An asparagine in a loop just past a helix marks this site on the target, a phage tail terminator family protein from Cytobacillus. The starting binder, a 115-residue nanobody, gathers its CDR2 loop around that side chain. Every structure and binding effect described here is computed, and none has been measured.

Target sequence: MITYKDIKLAINSKLINKFNIEVNSNDVKEGFIRPSFFVSLDNIAPSSTVDQVEKSLTVRINYFPTDKDNFSLELLDIQEQLENLFNLKLEVLDRLINIDEVNALTTDGVLEFSFDISFYDGKEEIDYPLMHELDYEKG

Starting nanobody: EVQLVESGGGLVQAGESLRLSCAASGSISSYLFVGWYRQPPGKQREGVAAININGVAQYAESVKGRFAISKANAKNTVYLQMNSLRPEDTAVYYCKVGDNFNDYWGQGTQVTVSS

Backbone model:
Amino acid sequence: MITYKDIKLAINSKLINKFNIEVNSNDVKEGFIRPSFFVSLDNIAPSSTVDQVEKSLTVRINYFPTDKDNFSLELLDIQEQLENLFNLKLEVLDRLINIDEVNALTTDGVLEFSFDISFYDGKEEIDYPLMHELDYEKG
Amino acid sequence: EVQLVESGGGLVQAGESLRLSCAASGSISSYLFVGWYRQPPGKQREGVAAININGVAQYAESVKGRFAISKANAKNTVYLQMNSLRPEDTAVYYCKVGDNFNDYWGQGTQVTVSS
């Protein structure tokens, strides 16, 4: 089972390892150290078939530049690095999850980098007797 | 769960130095970041310095070159060396460890810098 906490920690770890920049917490909404990231998950939309739960969500990574008044080249550089870092797959708990719908937008000197992820989870593990029979045809 | 206790605050004159300590009740080596925050009188809490799991430090512009953060993982302790103190550095200083999900704060230590 992949939790939303697992996803957020995976993203935060990739950001820290790549950039060595603080990922802001909800505890400090102003007066944060620059540069910094803020990561949020939203648009969470579970969908089920008989056999599986598909989970989907949007990851939003906001980057607050070093200089809030002179940021244009910095934001382009960070956007390019984020595109390379979050390319095709996201590893969460040794699973590889597809990344799609990558977008970037700068508003009021803040870069918002976002993408969608979706994966199937949960229901396959509930059918232990069915997994036991996967190697056999039922007569 | 980690408990944090700050110490080393006090009253000093402008231009003097203080060293803050933050003692943790358990290991801090696995958290993504450790930091110092401060709340000046009548203002919101603000970031001062952070050191990440890779040992790389960041500083607020207002303290860069004057303050130095370090951590001693073997002692479960975080330090903030504050040099060339100014009256505007007057605040309650808080230690934090965490990963933006499981975050732990100290109760704070008062630093007062008189002119």

Numbering runs sequentially along each chain, without an antibody scheme. The asparagine is target N20. The binder's CDR1 and CDR3 reach the neighboring helical face, while its framework lies along the target loop from E22 to G31. Each step is compared with the working design, the best so far.

## Step 1: Q58K and D103Y

Once Q58K and D103Y are introduced, the binder is predicted to bind far more weakly. Its CDR2 residue Q58 lies against target I21 and I33 and hydrogen-bonds to the backbone at E22 and P35, while D103 in CDR3 sits near the like-charged target D27. The variant cannot be placed reliably. Lysine may be a poor substitute for the amide's backbone bonds, but the tyrosine could also be responsible.

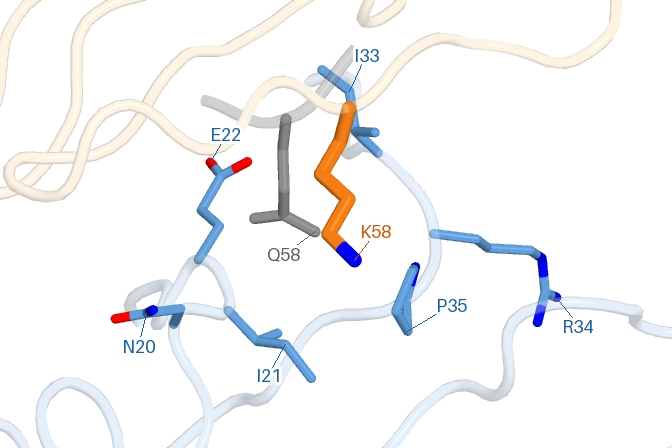
Q58K near target I21, E22, I33 and P35, with the old side chain gray, the new one orange and target residues blue. These views use one predicted model apiece and draw its polar contacts as dashes; the text follows the consensus of the predictions, so the two can differ.

## Step 2: N52F and N54F

Swap in N52F and N54F and the binder ends up much weaker in the prediction, with no dependable placement. Both CDR2 asparagines hydrogen-bond to target N20; binder N52 also rests on target I16, and binder N54 bonds to target N17. Phenylalanine rings cannot make these bonds and may crowd the site.

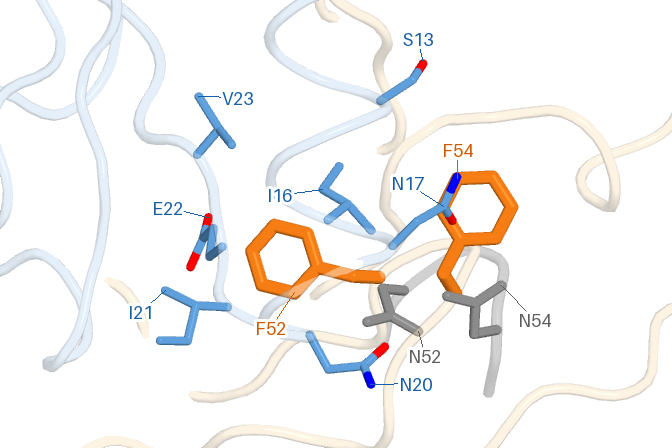
N52F and N54F laid onto the earlier pose, beside target I16, N17 and N20.

## Step 3: A50P and K96P

The predicted interaction between the target and the A50P, K96P variant suffers badly, and no convincing complex emerges. Binder A50 in CDR2 only grazes target E22 and I33, as K96 in CDR3 does target S25 and D27. With so little contact to lose, distortion of the binder's backbone by proline is a plausible cause.

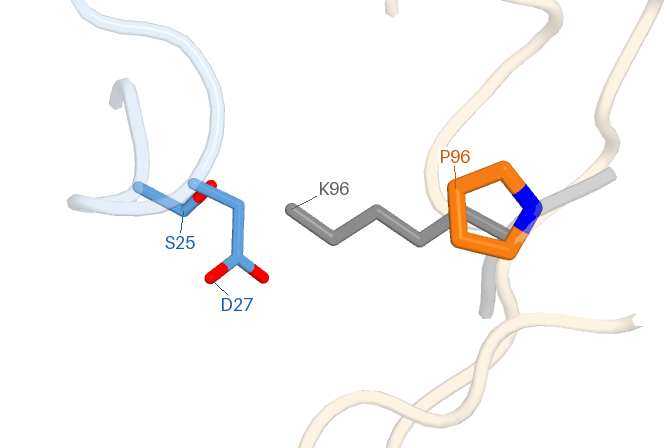
K96P laid onto the earlier pose, near target S25 and D27.

## Step 4: L32V and F101Y

Once L32V and F101Y are introduced, modelled binding becomes weaker. In CDR1, valine keeps leucine's contact with target I16. In CDR3, tyrosine retains phenylalanine's contacts with target K5 and K8, reaches Y4 and bonds to the K5 backbone. However, binder N100 leaves target S25 for L9, and binder E46 loses target G31. Local gains may be outweighed by shifts elsewhere.

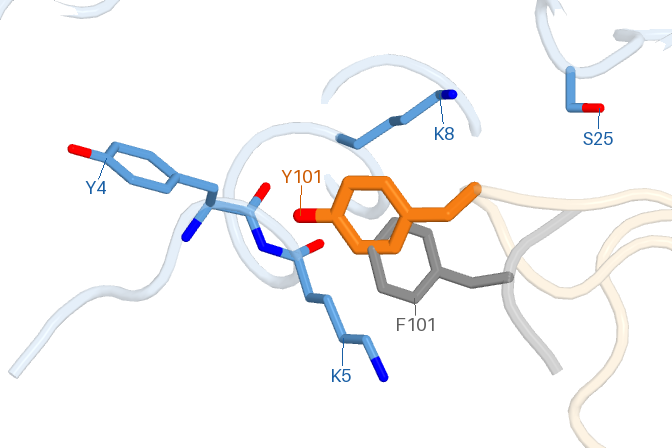
F101Y with target Y4, K5, K8 and S25.

## Step 5: D99Y and F101S

Swap in D99Y and F101S, both in CDR3, and the binder is expected to end up weaker. Binder D99 skims target L9 and N12, whereas tyrosine finds no lasting partner. Serine keeps target K8 but loses K5, and binder N100 again leaves target S25. A new salt bridge from binder K96 to target E22 apparently does not compensate.

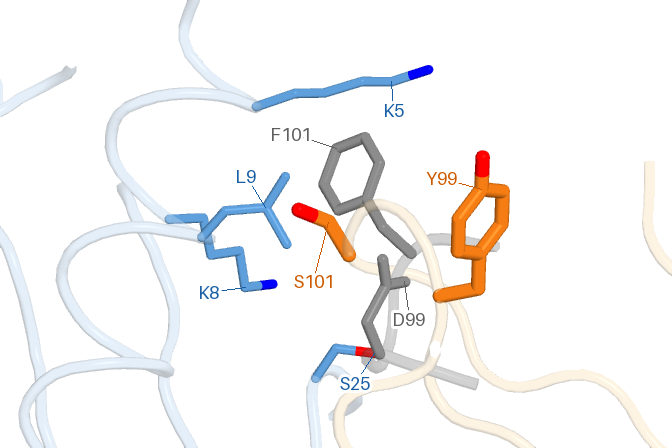
F101S and D99Y near target K5, K8, L9 and S25.

## Step 6: N54M and D103Y

The interaction between the target and the N54M, D103Y variant is predicted to suffer greatly, leaving its position uncertain. Methionine lacks the amide that bonds to target N17 and N20. Tyrosine removes a negative charge near target D27 but adds bulk. Both D103Y variants also alter a CDR2 amide, so the tyrosine's own effect is unknown.

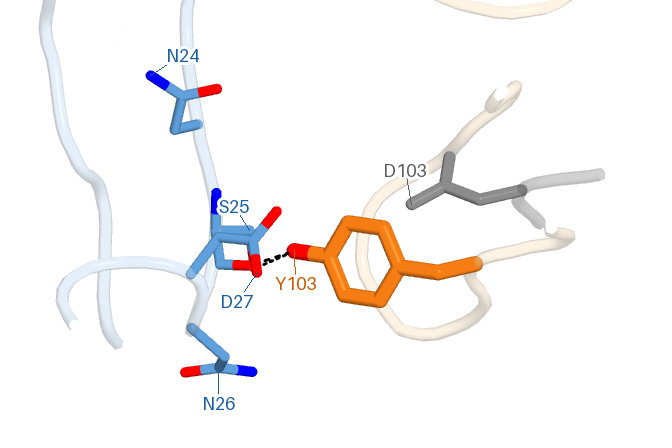
D103Y beside target N24, S25, N26 and D27.

## Step 7: F33L and Q58R

Once F33L and Q58R are introduced, computed binding falls sharply and no trustworthy arrangement is found. Binder F33 in CDR1 only brushes target V23, so the backbone bonds of binder Q58 look like the larger stake. Arginine, like lysine, is long and positive and may not fit there, although leucine could also disturb the binder.

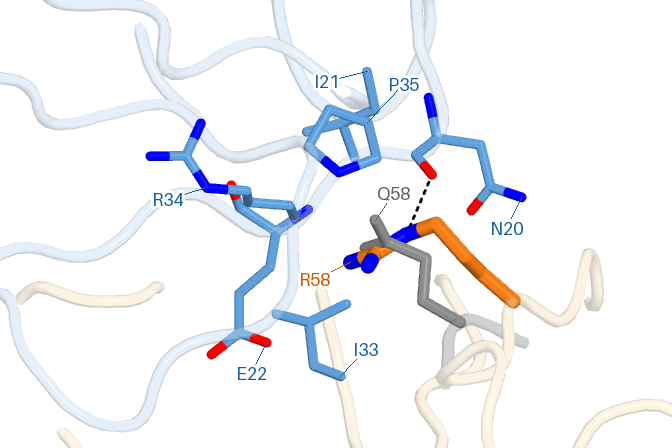
Q58R near target I21, E22, I33 and P35.

## Step 8: F101W and N102E

Swap in F101W and N102E and the binder ends up stronger in the prediction. Tryptophan extends the CDR3 ring's contact from target K5 and K8 to Y4. Binder N102 hardly reaches target K5, but glutamate lies against it and forms a salt bridge. The backbone of binder D99 also bonds to target N12. Charge pairing is an attractive explanation, though neither change is tested alone. Both enter the working design.

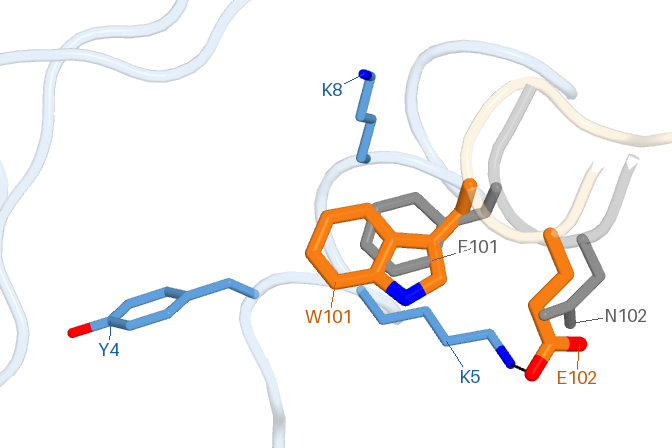
F101W and N102E with target Y4, K5 and K8.

## Step 9: N52S and Y59W

The predicted interaction between the target and the N52S, Y59W variant is essentially unaffected. Serine gives up target I16 but keeps the hydrogen bond to N20, suggesting that a small polar group can do this job. Further along CDR2, tryptophan stays at the fringe of target I33, just like tyrosine. Neither change is kept.

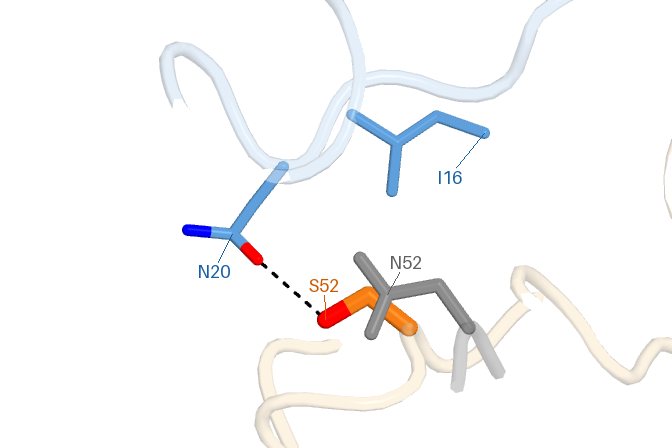
N52S beside target I16 and N20.

## Step 10: K96Q and N100Q

Once K96Q and N100Q are introduced, the binder becomes a much weaker one in the model. In the working design, K96 hydrogen-bonds to target S25; glutamine there has no stable partner. Binder Q100 preserves the asparagine's bonds to target K8 and V23 and touches more surface, but binder D99 loses its bond to target N12. Losing the lysine's charge near an acidic target loop may matter, though the contacts hardly explain so large a drop.

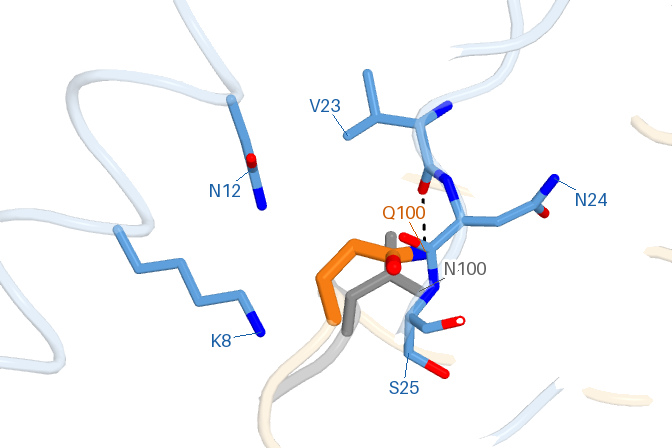
N100Q among target K8, N12, V23, N24 and S25.

## Step 11: Q58I and W101A

Swap in Q58I and W101A and predicted binding ends up far weaker. Isoleucine touches target E22 and I33 but cannot make glutamine's bonds to the target backbone. Alanine keeps only target K5, dropping Y4 and K8. Both CDR2 and CDR3 lose contacts, so the cost cannot be divided between them.

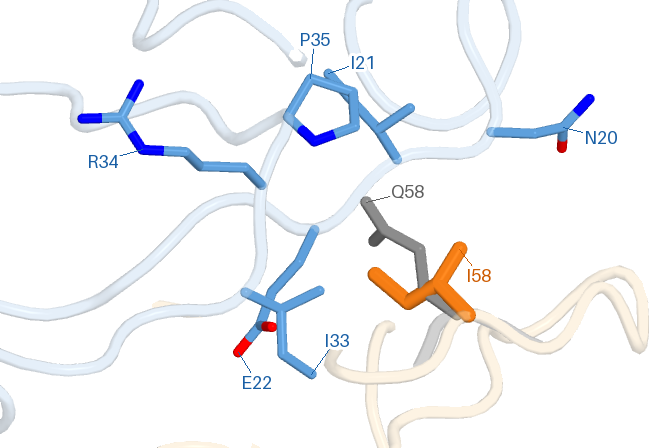
Q58I near target I21, E22, I33 and P35.

## Step 12: N52Q and N54S

The modelled interaction between the target and the N52Q, N54S variant suffers heavily, with no reliable binding position. Both CDR2 side chains stay polar, but one lengthens and the other shortens. The bonds to target N17 and N20 probably depend on reach as well as polarity.

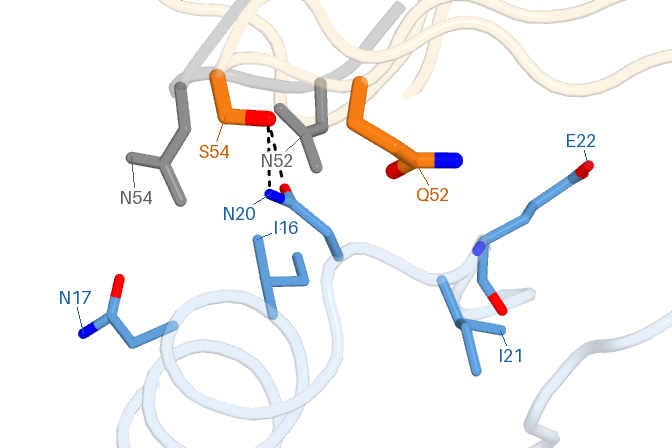
N52Q and N54S beside target I16, N17 and N20.

## Step 13: F33L and N52I

Once F33L and N52I are introduced, the binder is predicted to be far weaker and cannot be positioned with confidence. In the working design, F33 now rests against target I16, E22 and V23, which leucine may cover less well. Isoleucine might suit target I16, but its side chain cannot hydrogen-bond to target N20.

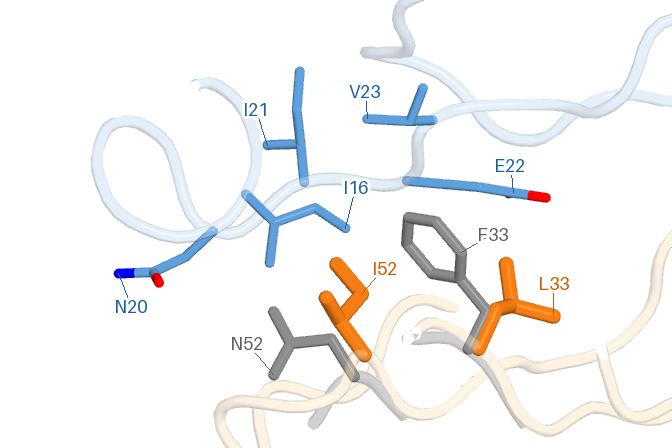
N52I and F33L near target I16, N20, E22 and V23.

## Step 14: F33Q and D103T

Swap in F33Q and D103T and the binder is expected to end up stronger. Glutamine keeps the ring's contacts with target I16 and E22 and adds a hydrogen bond to the V23 backbone. Threonine sits lightly by target S25 and D27, removing the like-charge pairing. Binder K96 trades its bond to target S25 for a salt bridge with E22. The backbone bond and reduced repulsion may both help, and both changes join the working design.

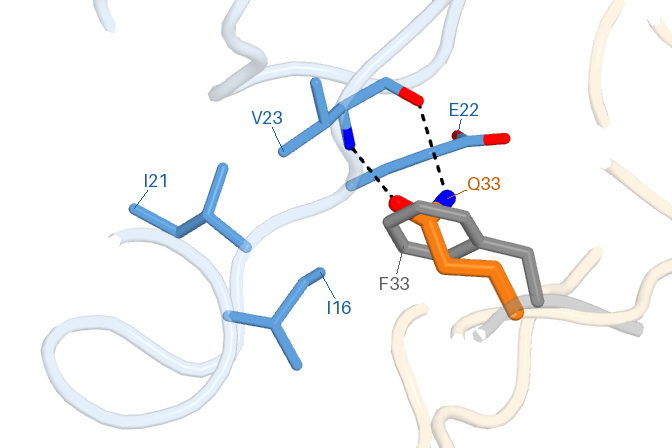
F33Q with target I16, I21, E22 and V23.

## Step 15: L32Q and N52D

The computed interaction between the target and the L32Q, N52D variant suffers severely, and no credible complex forms. Binder L32 now lies along the helix at target L9, N12 and S13, where glutamine would supply less nonpolar surface. Aspartate resembles asparagine in shape, but cannot donate a side-chain hydrogen bond and brings a negative charge beside target I16 and N20.

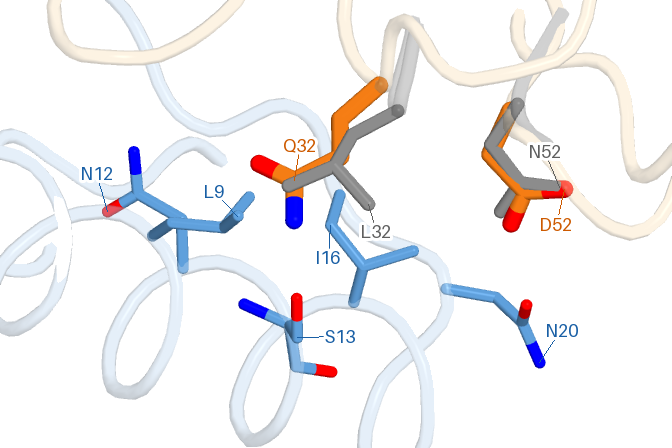
L32Q and N52D laid onto the earlier pose, near target L9, N12, S13, I16 and N20.

## Step 16: N52G and W101Y

Once N52G and W101Y are introduced, predicted binding becomes much weaker. Glycine loses the contacts with target I16 and N20, and neighboring binder N54 loses its bond to target N17. Tyrosine holds target K5 but not Y4 or K8. Compared with serine in step 9, glycine suggests that position 52 needs a bonding side chain, though tyrosine may share the blame.

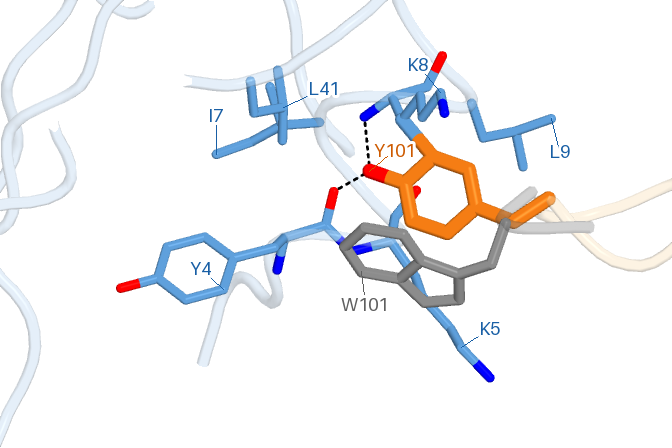
W101Y near target Y4, K5, K8 and L9.

## Step 17: G98L and W101S

Swap in G98L and W101S and the binder ends up stronger in the model. In CDR3, glycine makes no persistent contact, while leucine lightly meets target N12, I16 and V23. Serine gives up target Y4 but retains K5 and K8. Binder L32 regains target I16, binder E46 regains target G31, and the binder N100 backbone bonds to target N12, although binder K96 loses its salt bridge. Leucine may fill a gap and reseat the loop. Serine at 101 also appears in the weaker step 5 variant, so its value may depend on its neighbors. Both changes are kept.

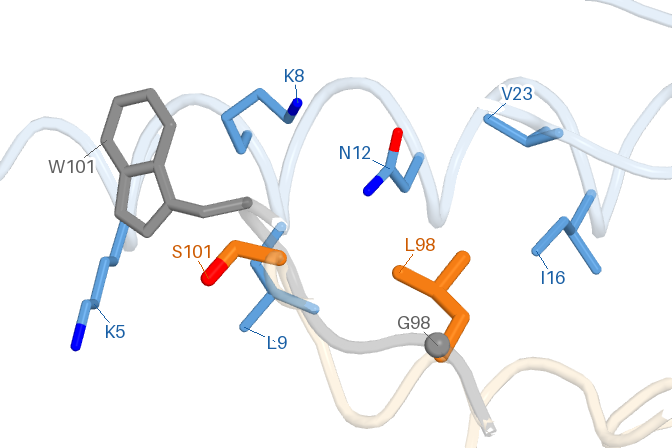
W101S and G98L, with the old binder laid onto the new pose, near target K5, K8, N12, I16 and V23.

## What the predictions favor

The best design overall comes from step 17 and carries F33Q, G98L, F101S, N102E and D103T relative to the start. It is predicted to bind far better than the starting nanobody, with a confidently modelled interface.

Final nanobody: EVQLVESGGGLVQAGESLRLSCAASGSISSYLQVGWYRQPPGKQREGVAAININGVAQYAESVKGRFAISKANAKNTVYLQMNSLRPEDTAVYYCKVLDNSETYWGQGTQVTVSS

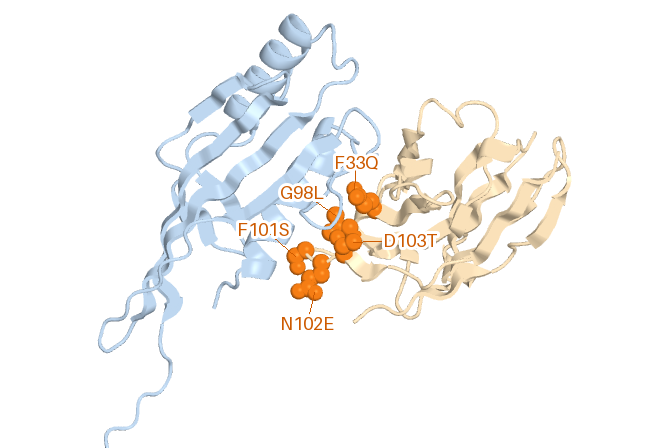
The whole final complex, with the target pale blue, the binder pale orange and side chains that differ from the start as orange spheres.

Because changes come in pairs, each preference is an inference. The predictions favor neutral hydrogen-bonding side chains in CDR2: N52 (or perhaps serine) and N54 facing target N20 and N17, and Q58 facing the target backbone at E22 and P35. Binder Q33 offers similar chemistry to the target V23 backbone. The framework's Y37, Q44, E46, G47 and W105 line the target loop from E22 to G31, and their alternatives are untested.

Along the helical face, the predictions favor leucines at binder 32 and 98 near target I16, with N100 against target L9 and N12. Position 101 touches target K5 and K8 but need not be aromatic. Charge appears best matched with glutamate at binder 102 for target K5, neutral threonine at 103 beside target D27, and lysine retained at 96.

The things to avoid are nonpolar, charged or longer replacements for the CDR2 amides, glycine at binder 52, and prolines at binder 50 and 96.